Researcher: An arginine sits on a helix amid the histidines and asparagines of this site on phage regulatory protein CII, from Xanthomonadaceae. The target sequence is: MHIIDAAHKTVHAYPGGSESLAPRIGMSAAVLRNKVNPNNTTHHLTLVEASEVMGVTGDDRILHALAAQHGYTLQRVDTPTTGSLLTALLSASSAKGKLAEIINDALADGRITPNEANDIATSCGDAQAFLAQVAQHARAAVEKGRAAA

The starting antibody Fv is: VH: QVQLVQSGAEVKETGESLNISCKVSGNSFKSYYVSWVRQMPGNGLEWMGRIENEDGYANYRPSFQGHVTISADKSTSTAYLQWRSLKASDTAMYYCARESYDPDSDDYYYLALGIWGQGTMVTVSS VL: EIVMTQSPLTLPVTPGAPASISCRSSQSLLDDDGNNFLDWYLQKPGQSPQLLIYLASNRFSGVPDRFSGSGSGTDFTLKISRVEAEDVGVYYCMQDVNLADFGQGTRLEIK

This is the structural model for those sequences.
């Protein structure tokens, strides 16, 4: 999705559209409508305004579109609320094992179907999320349990 | 050039449904807004609401919310104004109008109603 | 809802004389970008409305230069430097800052 289209859809998907959203980000509805209008070549959202739109709506598709334009994918990084470094590592290892099984089953048929490709992509996303949690738990553990053993 | 062509005049009875149309031809823009404007006999203009054609997002003047439905079909470039149950007070001329830019301006805005349909007269008798 | 109040409601003018129409809004139409979201329309007898002025002061394409708009915030004026017979009709101001609202109209007549 092109970033301009992402901004346009984010504003229109918000309940009440630009009429409801614009006051929450400190502009008139008319100005917001024009800043996200894909035909408008003279007015666009500023970086701050795009950040505010994402914050107020809870819709991060502008961020994902920008990342995709630059060849990146994004993973949401949640603060750990439960578990430990060990449980995070075990979950990541389990997710990697599941991915390996899915790939092995797909290759056993000699072809990868669209459903199998989607399963692989989903399993990759799960594994990436758990590895991010491992990294977060490792940082949280620095004050505890390091070398004290 | 961009033109708005409305459906023909309608004569209806109270309680009937009605759907009038506004076809946008000659348009090169992916996204545009169509407003509906009512003019009751002998009266001024009343803005009723607008719709963005690409995503089908509509805004209404509160007095028209729930009484009319504004919709769009982007595959045919057509906006619609719909009543589920007409009242005698719905007797009026109905215009569609498209937001436009002025090519003679340094700024490009979809803010003003630069292109108007010919109007659809709706007569509702009891 | 923004209340748009026009004056006068009826304006008789001698051909060739200037004309001035006032539009006042209940809220400021000036936005953070410095634009006044106030437009002027003319509806000639038996015709659809036509755009004359957008953003308070910009003439729309094809509008004669005898038409000019001015004002800011809550007070706006449309001026016709020399009225011609073809200028007869009803003039409306409209705001488009929050939804949209028309003024009640000013009927320009040739006396």
């Amino acid at each position: 999705m092109h970033i301009i289209d992402a901004a346009h859809k984010t504003v229109h998907a918000y309940p009440g559209g630009s009429e409801s959203l614009a006051p929450r980000i400190g502009m008139s509805a008319a100005v917001l409508r024009n800043k996200v209008n894909p035909n408008n070549t003279t007015h666009h959202l500023t970086l701050v305004e795009a950040s505010e739109v994402m914050g107020v709506t809870g819709d991060d598709r502008i961020l994902h579109a920008l990342a995709a334009q630059h060849g990146y994918t994004l993973q949401r990084v949640d603060t750990p609320t439960t578990g430990s470094l060990l449980t995070a590592l075990l979950s990541a290892s389990s997710a990697k094992g599941k991915l390996a099984e899915i790939i092995n089953d797909a290759l056993a048929d000699g072809r990868i179907t669209p459903n199998e490709a989607n399963d692989i992509a989903t399993s990759c996303g799960d594994a990436q999320a758990f590895l991010a949690q491992v990294a977060q738990h490792a940082r949280a553990a620095v004050e505890k349990g390091r070398a004290a053993a | 050039q961009v033109q708005l062509v409305q459906s023909g005049a309608e004569v209806k009875e109270t309680g009937e449904s009605l759907n009038i149309s506004c076809k946008v031809s000659g348009n090169s823009f992916k996204s545009y807004y169509v407003s509906w404007v009512r003019q009751m006999p002998g009266n001024g203009l009343e803005w009723m609401g607008r719709i963005e054609n690409e995503d089908g997002y509509a805004n209404y003047r509160p007095s028209f919310q729930g009484h009319v439905t504004i919709s769009a079909d982007k595959s045919t470039s057509t906006a619609y104004l719909q009543w589920r149950s007409l009242k005698a007070s719905d007797t009026a001329m109905y215009y569609c109008a498209r937001e436009s830019y002025d090519p003679d301006s340094d700024d490009y805005y979809y803010l003003a109603l630069g292109i108007w349909g010919q109007g659809t007269m709706v007569t509702v008798s009891s | 809802e923004i209340v748009m109040t026009q004056s006068p409601l009826t304006l008789p003018v001698t051909p060739g004389a200037p004309a001035s129409i006032s539009c006042r809004s209940s809220q400021s139409l000036l936005d953070d970008d410095g634009n006044n979201f106030l437009d002027w329309y003319l509806q000639k007898p038996g015709q659809s409305p036509q755009l004359l002025i957008y953003l308070a002061s910009n003439r729309f394409s094809g509008v004669p230069d005898r038409f000019s708009g001015s004002g800011s915030g809550t007070d706006f004026t449309l001026k016709i430097s020399r009225v011609e017979a073809e200028d007869v009709g009803v003039y409306y101001c409209m705001q488009d800052v929050n939804l949209a609202d028309f003024g009640q109209g000013t009927r320009l007549e040739i006396k």

Modeller: Binding is unmeasured here, and every structure and outcome is a model's prediction. Binder residues carry HC or LC, for heavy or light chain, numbered sequentially along each. Unlabelled residues, like that arginine, Arg33, are the target's. Each mutant is built on and compared with the template, the best design so far.

Researcher: Does binding rise after HC Tyr101→Phe and HC Tyr108→Asp?

Modeller: No, predicted binding stays flat. Neither ring at HC 101 makes steady contact. HC Tyr108 only grazes the Asn39–Thr42 loop, whereas aspartate hydrogen-bonds to Thr41 and Thr42. HC Asp55 loses its bond to His8, perhaps offsetting that gain.

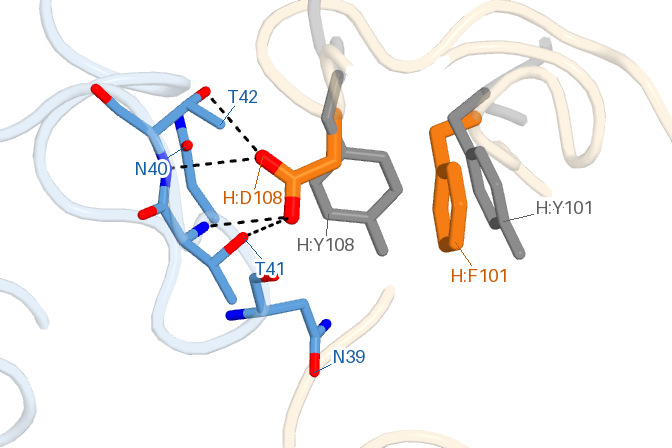
HC Tyr108→Asp and HC Tyr101→Phe near Asn39–Thr42, with old side chains gray, new ones orange and target residues blue. The close-ups each come from a single predicted structure, whose polar contacts are dashed; the text follows the consensus of the predictions, so the two can differ.

Researcher: Are HC Tyr101→Phe, HC Tyr110→Asp and LC Asn98→Ile favourable together?

Modeller: No, they are predicted to be unfavourable, with no reliable pose. HC Tyr110 rests against Asn37 and Asn39 and hydrogen-bonds to the latter, so losing its ring may matter here.

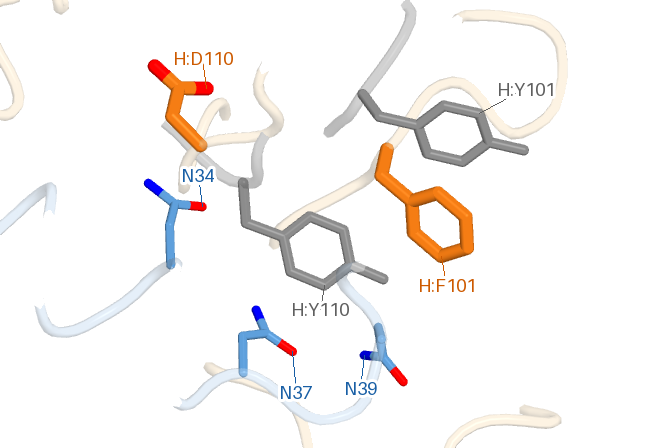
HC Tyr110→Asp and HC Tyr101→Phe near Asn34, Asn37 and Asn39.

Researcher: I only want improvements. Do HC Glu99→Asp, HC Tyr109→Asn and LC Leu99→Tyr qualify?

Modeller: They don't; modelled binding is flat. The shorter HC side chains give up a salt bridge to Arg33 and contacts with Asn34 and His43. LC Tyr99 keeps leucine's hold on Glu19, and new hydrogen bonds elsewhere to Glu19 and Arg33 may compensate.

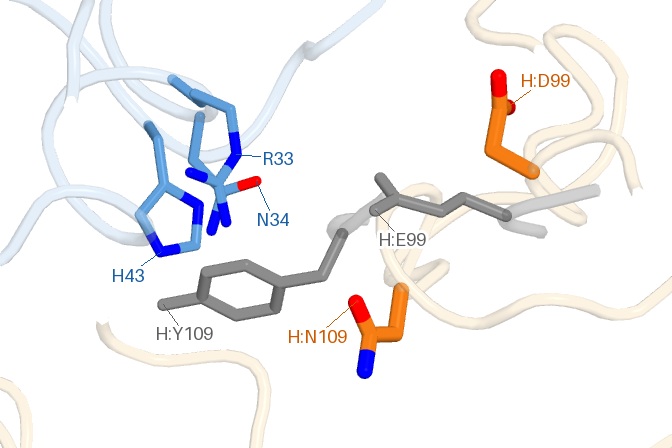
HC Tyr109→Asn and HC Glu99→Asp near Arg33, Asn34 and His43.

Researcher: Would HC Phe29→Arg, HC Arg50→His and LC Asp96→Tyr be a step backward?

Modeller: Yes, predicted binding worsens, and the placement becomes uncertain. Histidine, shorter and mostly neutral, probably cannot reproduce HC Arg50's salt bridge to Glu19. The ring lying against Asn39 also goes, as does an acid near Arg33.

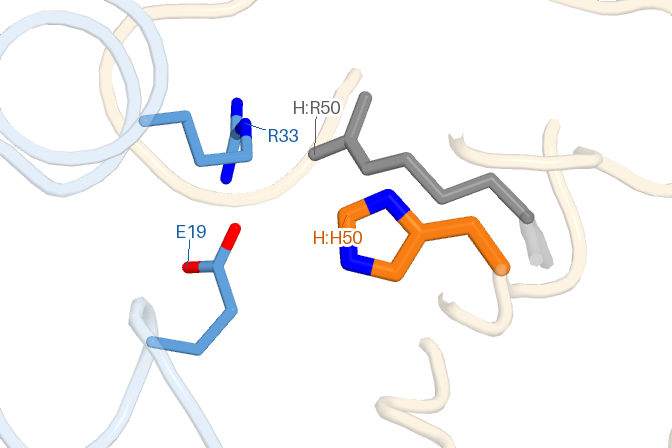
HC Arg50→His near Glu19 and Arg33.

Researcher: Does binding rise with HC Tyr110→Lys and LC Asp32→Gly?

Modeller: No, it is predicted to fall, with no dependable pose. LC Asp32 hardly reaches the target, so I suspect trading the ring against Asn37 and Asn39 for a flexible, positive chain.

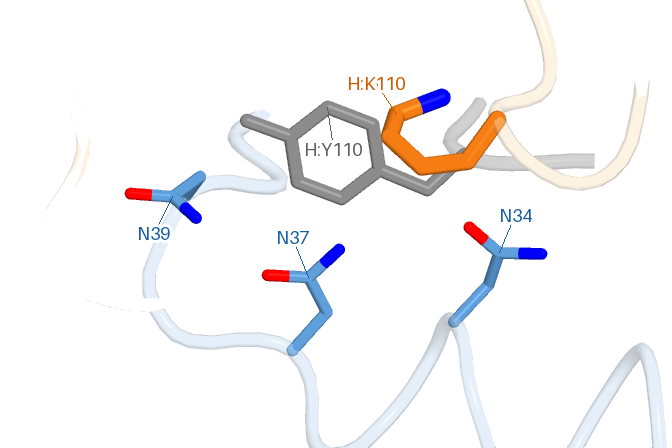
HC Tyr110→Lys near Asn34, Asn37 and Asn39.

Researcher: Is HC Phe29→His with LC Asp31→Tyr a favourable change?

Modeller: No, the model finds it unfavourable and cannot settle the complex. The original residues lie against Asn39 and Val31 respectively. A more polar ring at the first, or extra bulk at the second, may fit poorly.

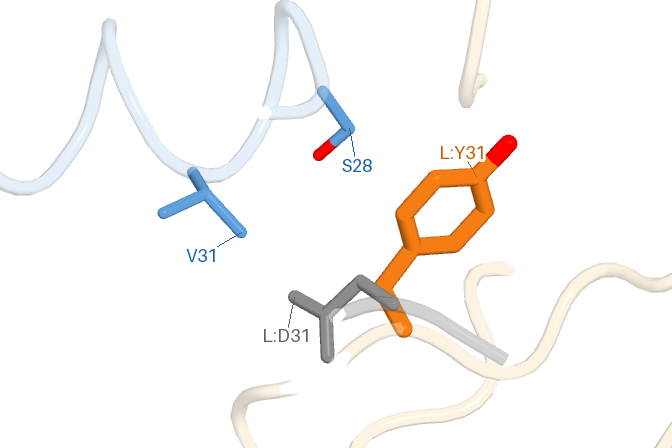
LC Asp31→Tyr near Ser28 and Val31.

Researcher: Do HC Asp106→Arg and HC Asp107→Ser qualify as an improvement?

Modeller: They don't; expected binding goes down, and the pose is unclear. Both aspartates merely brush the target around Thr42, so contacts explain little. The loop's shift toward positive charge might matter.

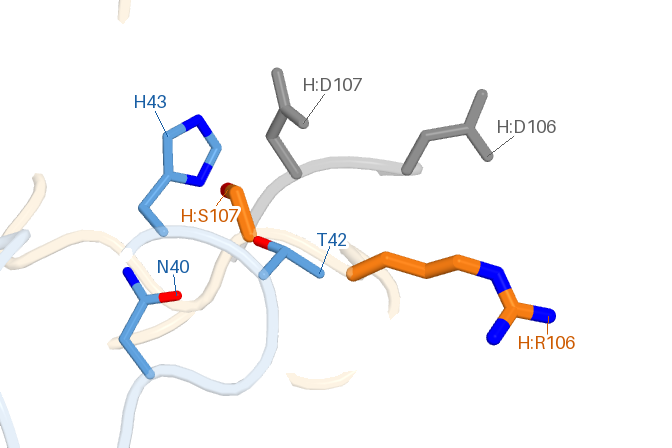
HC Asp107→Ser and HC Asp106→Arg near Asn40, Thr42 and His43.

Researcher: Would HC Asp55→Ser, HC Asp107→Gln and HC Tyr110→Pro set us back?

Modeller: Yes, computed binding worsens, without a trustworthy pose. Serine cannot keep HC Asp55's salt bridge to Lys9. Proline restricts the backbone and lacks an amide hydrogen, which could disturb HC Tyr110's backbone bond to Asn34.

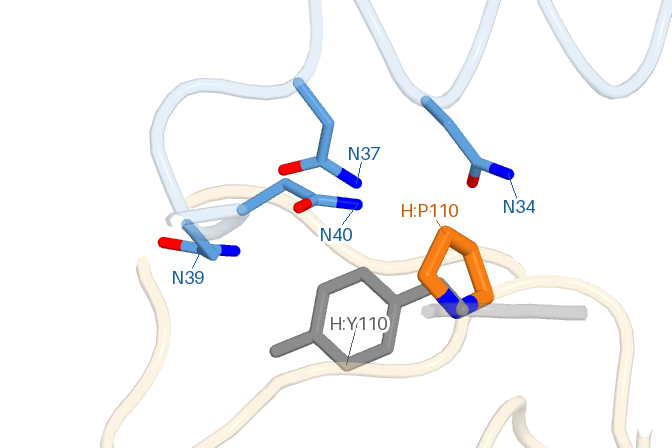
HC Tyr110→Pro near Asn34, Asn37, Asn39 and Asn40.

Researcher: Does binding rise after HC Tyr57→Leu and HC Tyr108→Asp?

Modeller: Yes, predicted binding rises, and this mutant becomes the template. Leucine keeps tyrosine's contact with His12 and adds Gly16 and Gly17, whose lack of side chains allows a close approach. HC Asp108 again bonds to both threonines, and HC Glu54 gains a salt bridge to Lys9. Neither replacement is tested alone, so the credit stays shared.

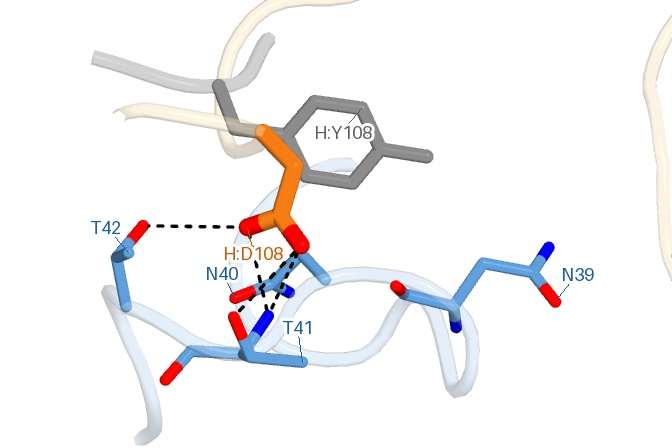
HC Tyr108→Asp near Asn39, Asn40, Thr41 and Thr42.

Researcher: Are HC Leu57→Ile and HC Tyr109→Asp favourable?

Modeller: No, strongly unfavourable in the prediction, with no convincing pose. Isoleucine branches nearer the backbone and may sit badly against His12 and the glycines, while aspartate removes the ring covering Asn34 and His43.

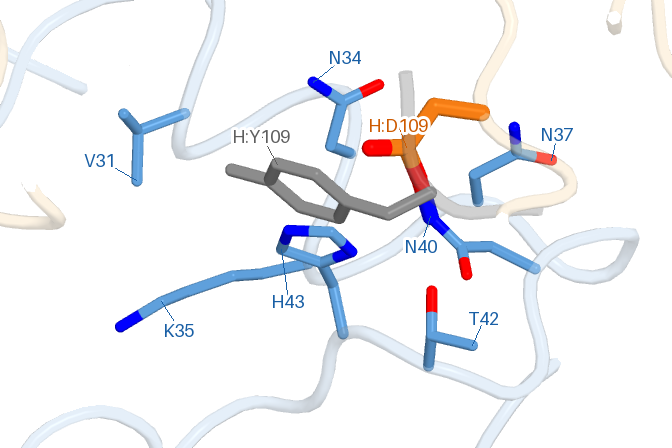
HC Tyr109→Asp near Asn34, Lys35 and His43.

Researcher: Does LC Asp33→Leu with LC Leu99→Val qualify?

Modeller: It doesn't; modelled binding drops sharply, and the placement is unreliable. Shorter valine may lose the fit against Glu19 that both leucine and tyrosine provide. An acid that skims Lys35 also disappears.

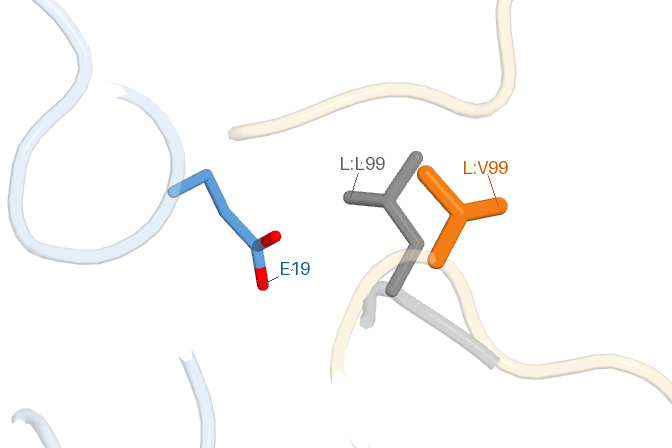
LC Leu99→Val near Glu19.

Researcher: Would HC Tyr33→Arg and HC Tyr109→Asn be a step backward?

Modeller: Yes, a large predicted one, leaving the pose unresolved. HC Tyr33 hydrogen-bonds to His12 and lies against Arg33, where another arginine could be repelled. HC Asn109 appears in an earlier neutral mutant, which casts suspicion on the arginine without proving it.

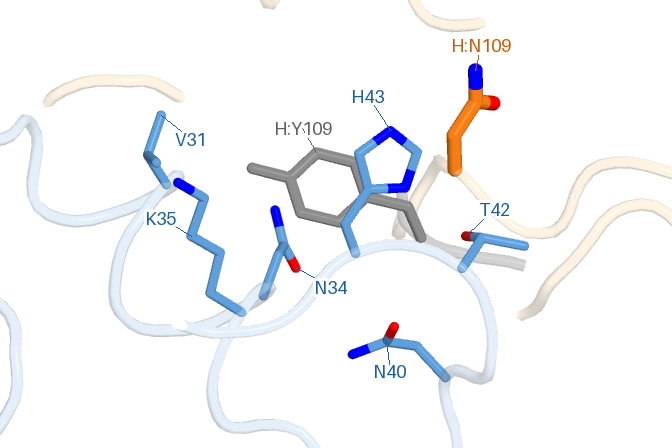
HC Tyr109→Asn near Asn34, Lys35 and His43.

Researcher: On this template, does binding rise with HC Tyr101→Phe, HC Tyr110→Asp and LC Asn98→Ile?

Modeller: No, predicted binding stays flat, though the same trio hurts the starting design. HC Tyr110 now only grazes Asn34, so there is probably less to lose. Aspartate makes a backbone hydrogen bond there, while the other two replacements make little or no contact.

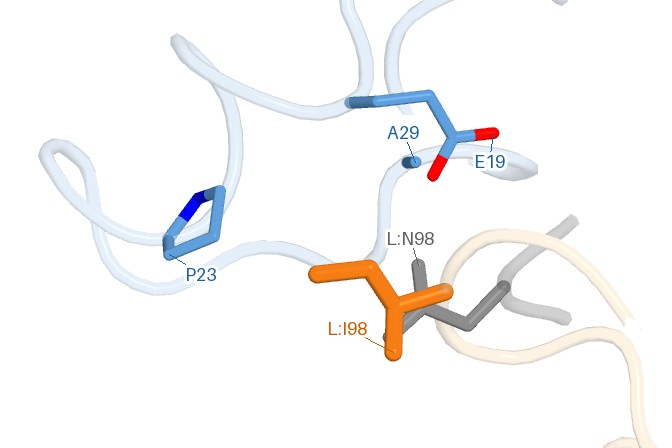
LC Asn98→Ile near Glu19, Pro23 and Ala29.

Researcher: Are HC Glu52→Met, HC Tyr109→Leu and LC Asp31→Val favourable?

Modeller: No, the computed effect is unfavourable. Methionine still touches His8 and His12, and valine adds Ser28 to its Val31 contact, but leucine keeps only His43, losing Asn34. HC Ser31 also loses its bond to His8. Greasier side chains seem a poor trade on this polar surface.

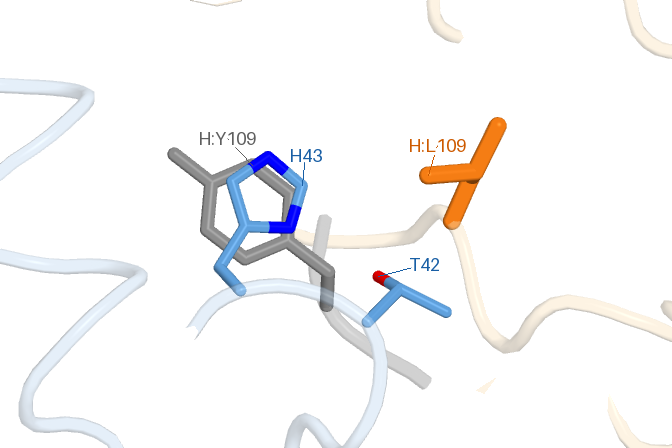
HC Tyr109→Leu near Thr42 and His43.

Researcher: Does HC Glu52→Asp with LC Asn98→Ile qualify?

Modeller: It qualifies; predicted binding goes up, making this the template. Glutamate only rests against His8 and His12, whereas the shorter aspartate hydrogen-bonds to both. Isoleucine turns a glancing contact with Ala29 into nonpolar packing. Together they apparently outweigh the salt bridges lost at Lys9.

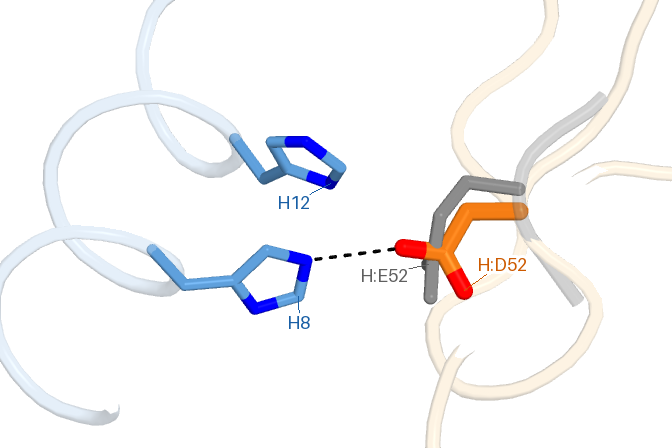
HC Glu52→Asp near His8 and His12.

Researcher: Would HC Arg50→Gln, HC Tyr110→Lys and LC Asp31→Ser lose ground?

Modeller: Yes, predicted binding worsens greatly, and no credible pose emerges. HC Arg50 lies against Arg33 despite their like charges, and LC Asp31 touches Val31. Shortening either may cost packing, but lysine near Asn34 could also be responsible.

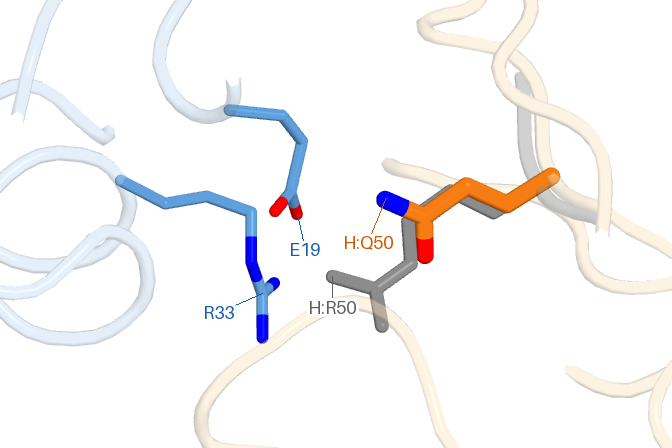
HC Arg50→Gln near Glu19 and Arg33.

Researcher: Does binding rise after HC Tyr101→Phe, HC Tyr110→Asp and HC Leu113→Ala?

Modeller: Yes, it rises in the prediction, and all three are kept. HC Phe101 meets Asn39 and Asn40, where tyrosine makes no steady contact, and HC Asp110 bonds through its backbone to Asn34. Neither residue at HC 113 engages the target steadily. Alanine might let the loop resettle, but its role is not isolated.

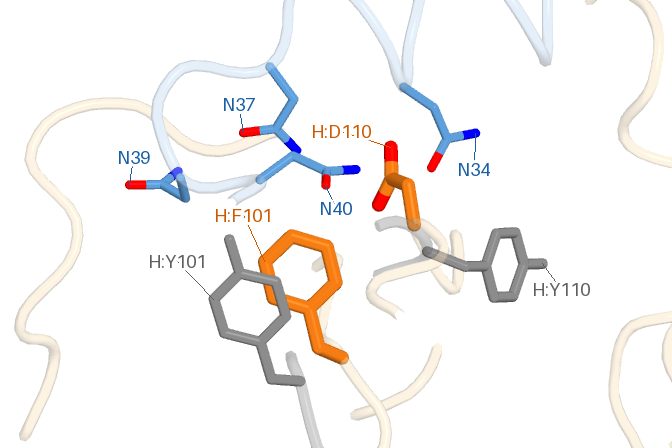
HC Tyr101→Phe and HC Tyr110→Asp near Asn34, Asn37, Asn39 and Asn40.

Researcher: Which design is best overall?

Modeller: That mutant, with a confidently modelled interface and far better predicted binding than the start. It carries HC Asp52, Leu57, Phe101, Asp108, Asp110 and Ala113, plus LC Ile98: VH: QVQLVQSGAEVKETGESLNISCKVSGNSFKSYYVSWVRQMPGNGLEWMGRIDNEDGLANYRPSFQGHVTISADKSTSTAYLQWRSLKASDTAMYYCARESFDPDSDDDYDLAAGIWGQGTMVTVSS VL: EIVMTQSPLTLPVTPGAPASISCRSSQSLLDDDGNNFLDWYLQKPGQSPQLLIYLASNRFSGVPDRFSGSGSGTDFTLKISRVEAEDVGVYYCMQDVILADFGQGTRLEIK

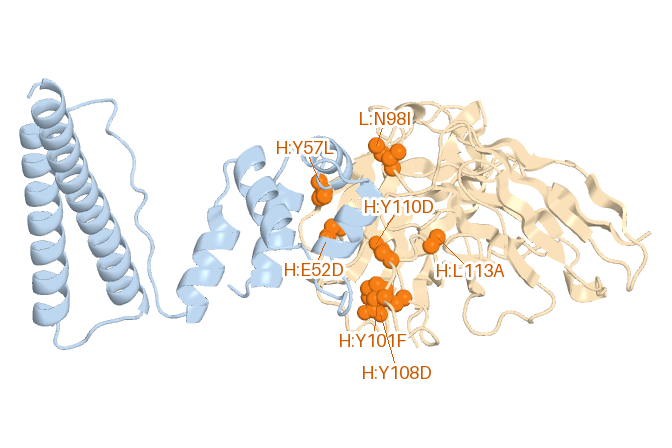
The final complex, with the target pale blue, the binder pale orange and changed side chains as orange spheres.

Researcher: What does this target want from a binder?

Modeller: The predictions favour short acids where it offers hydrogen bonds: HC Asp52 and HC Asp55 at the helix bearing His8 and His12, and HC Asp107 and HC Asp108 along Thr41–His43. Nonpolar side chains suit selected spots: HC Leu57 by Gly17, HC Phe101 by Asn39 and Asn40, and LC Ile98 by Ala29. They also favour keeping HC Tyr33 on His12, HC Tyr109 on His43, and HC Arg50 and LC Leu99 on Glu19.

Mutants that add positive charge, put proline at HC 110, or replace HC Phe29, HC Arg50 or LC Asp31 all fare worse in the model. Those replacements always come with others, so avoid them as suspects rather than proven causes.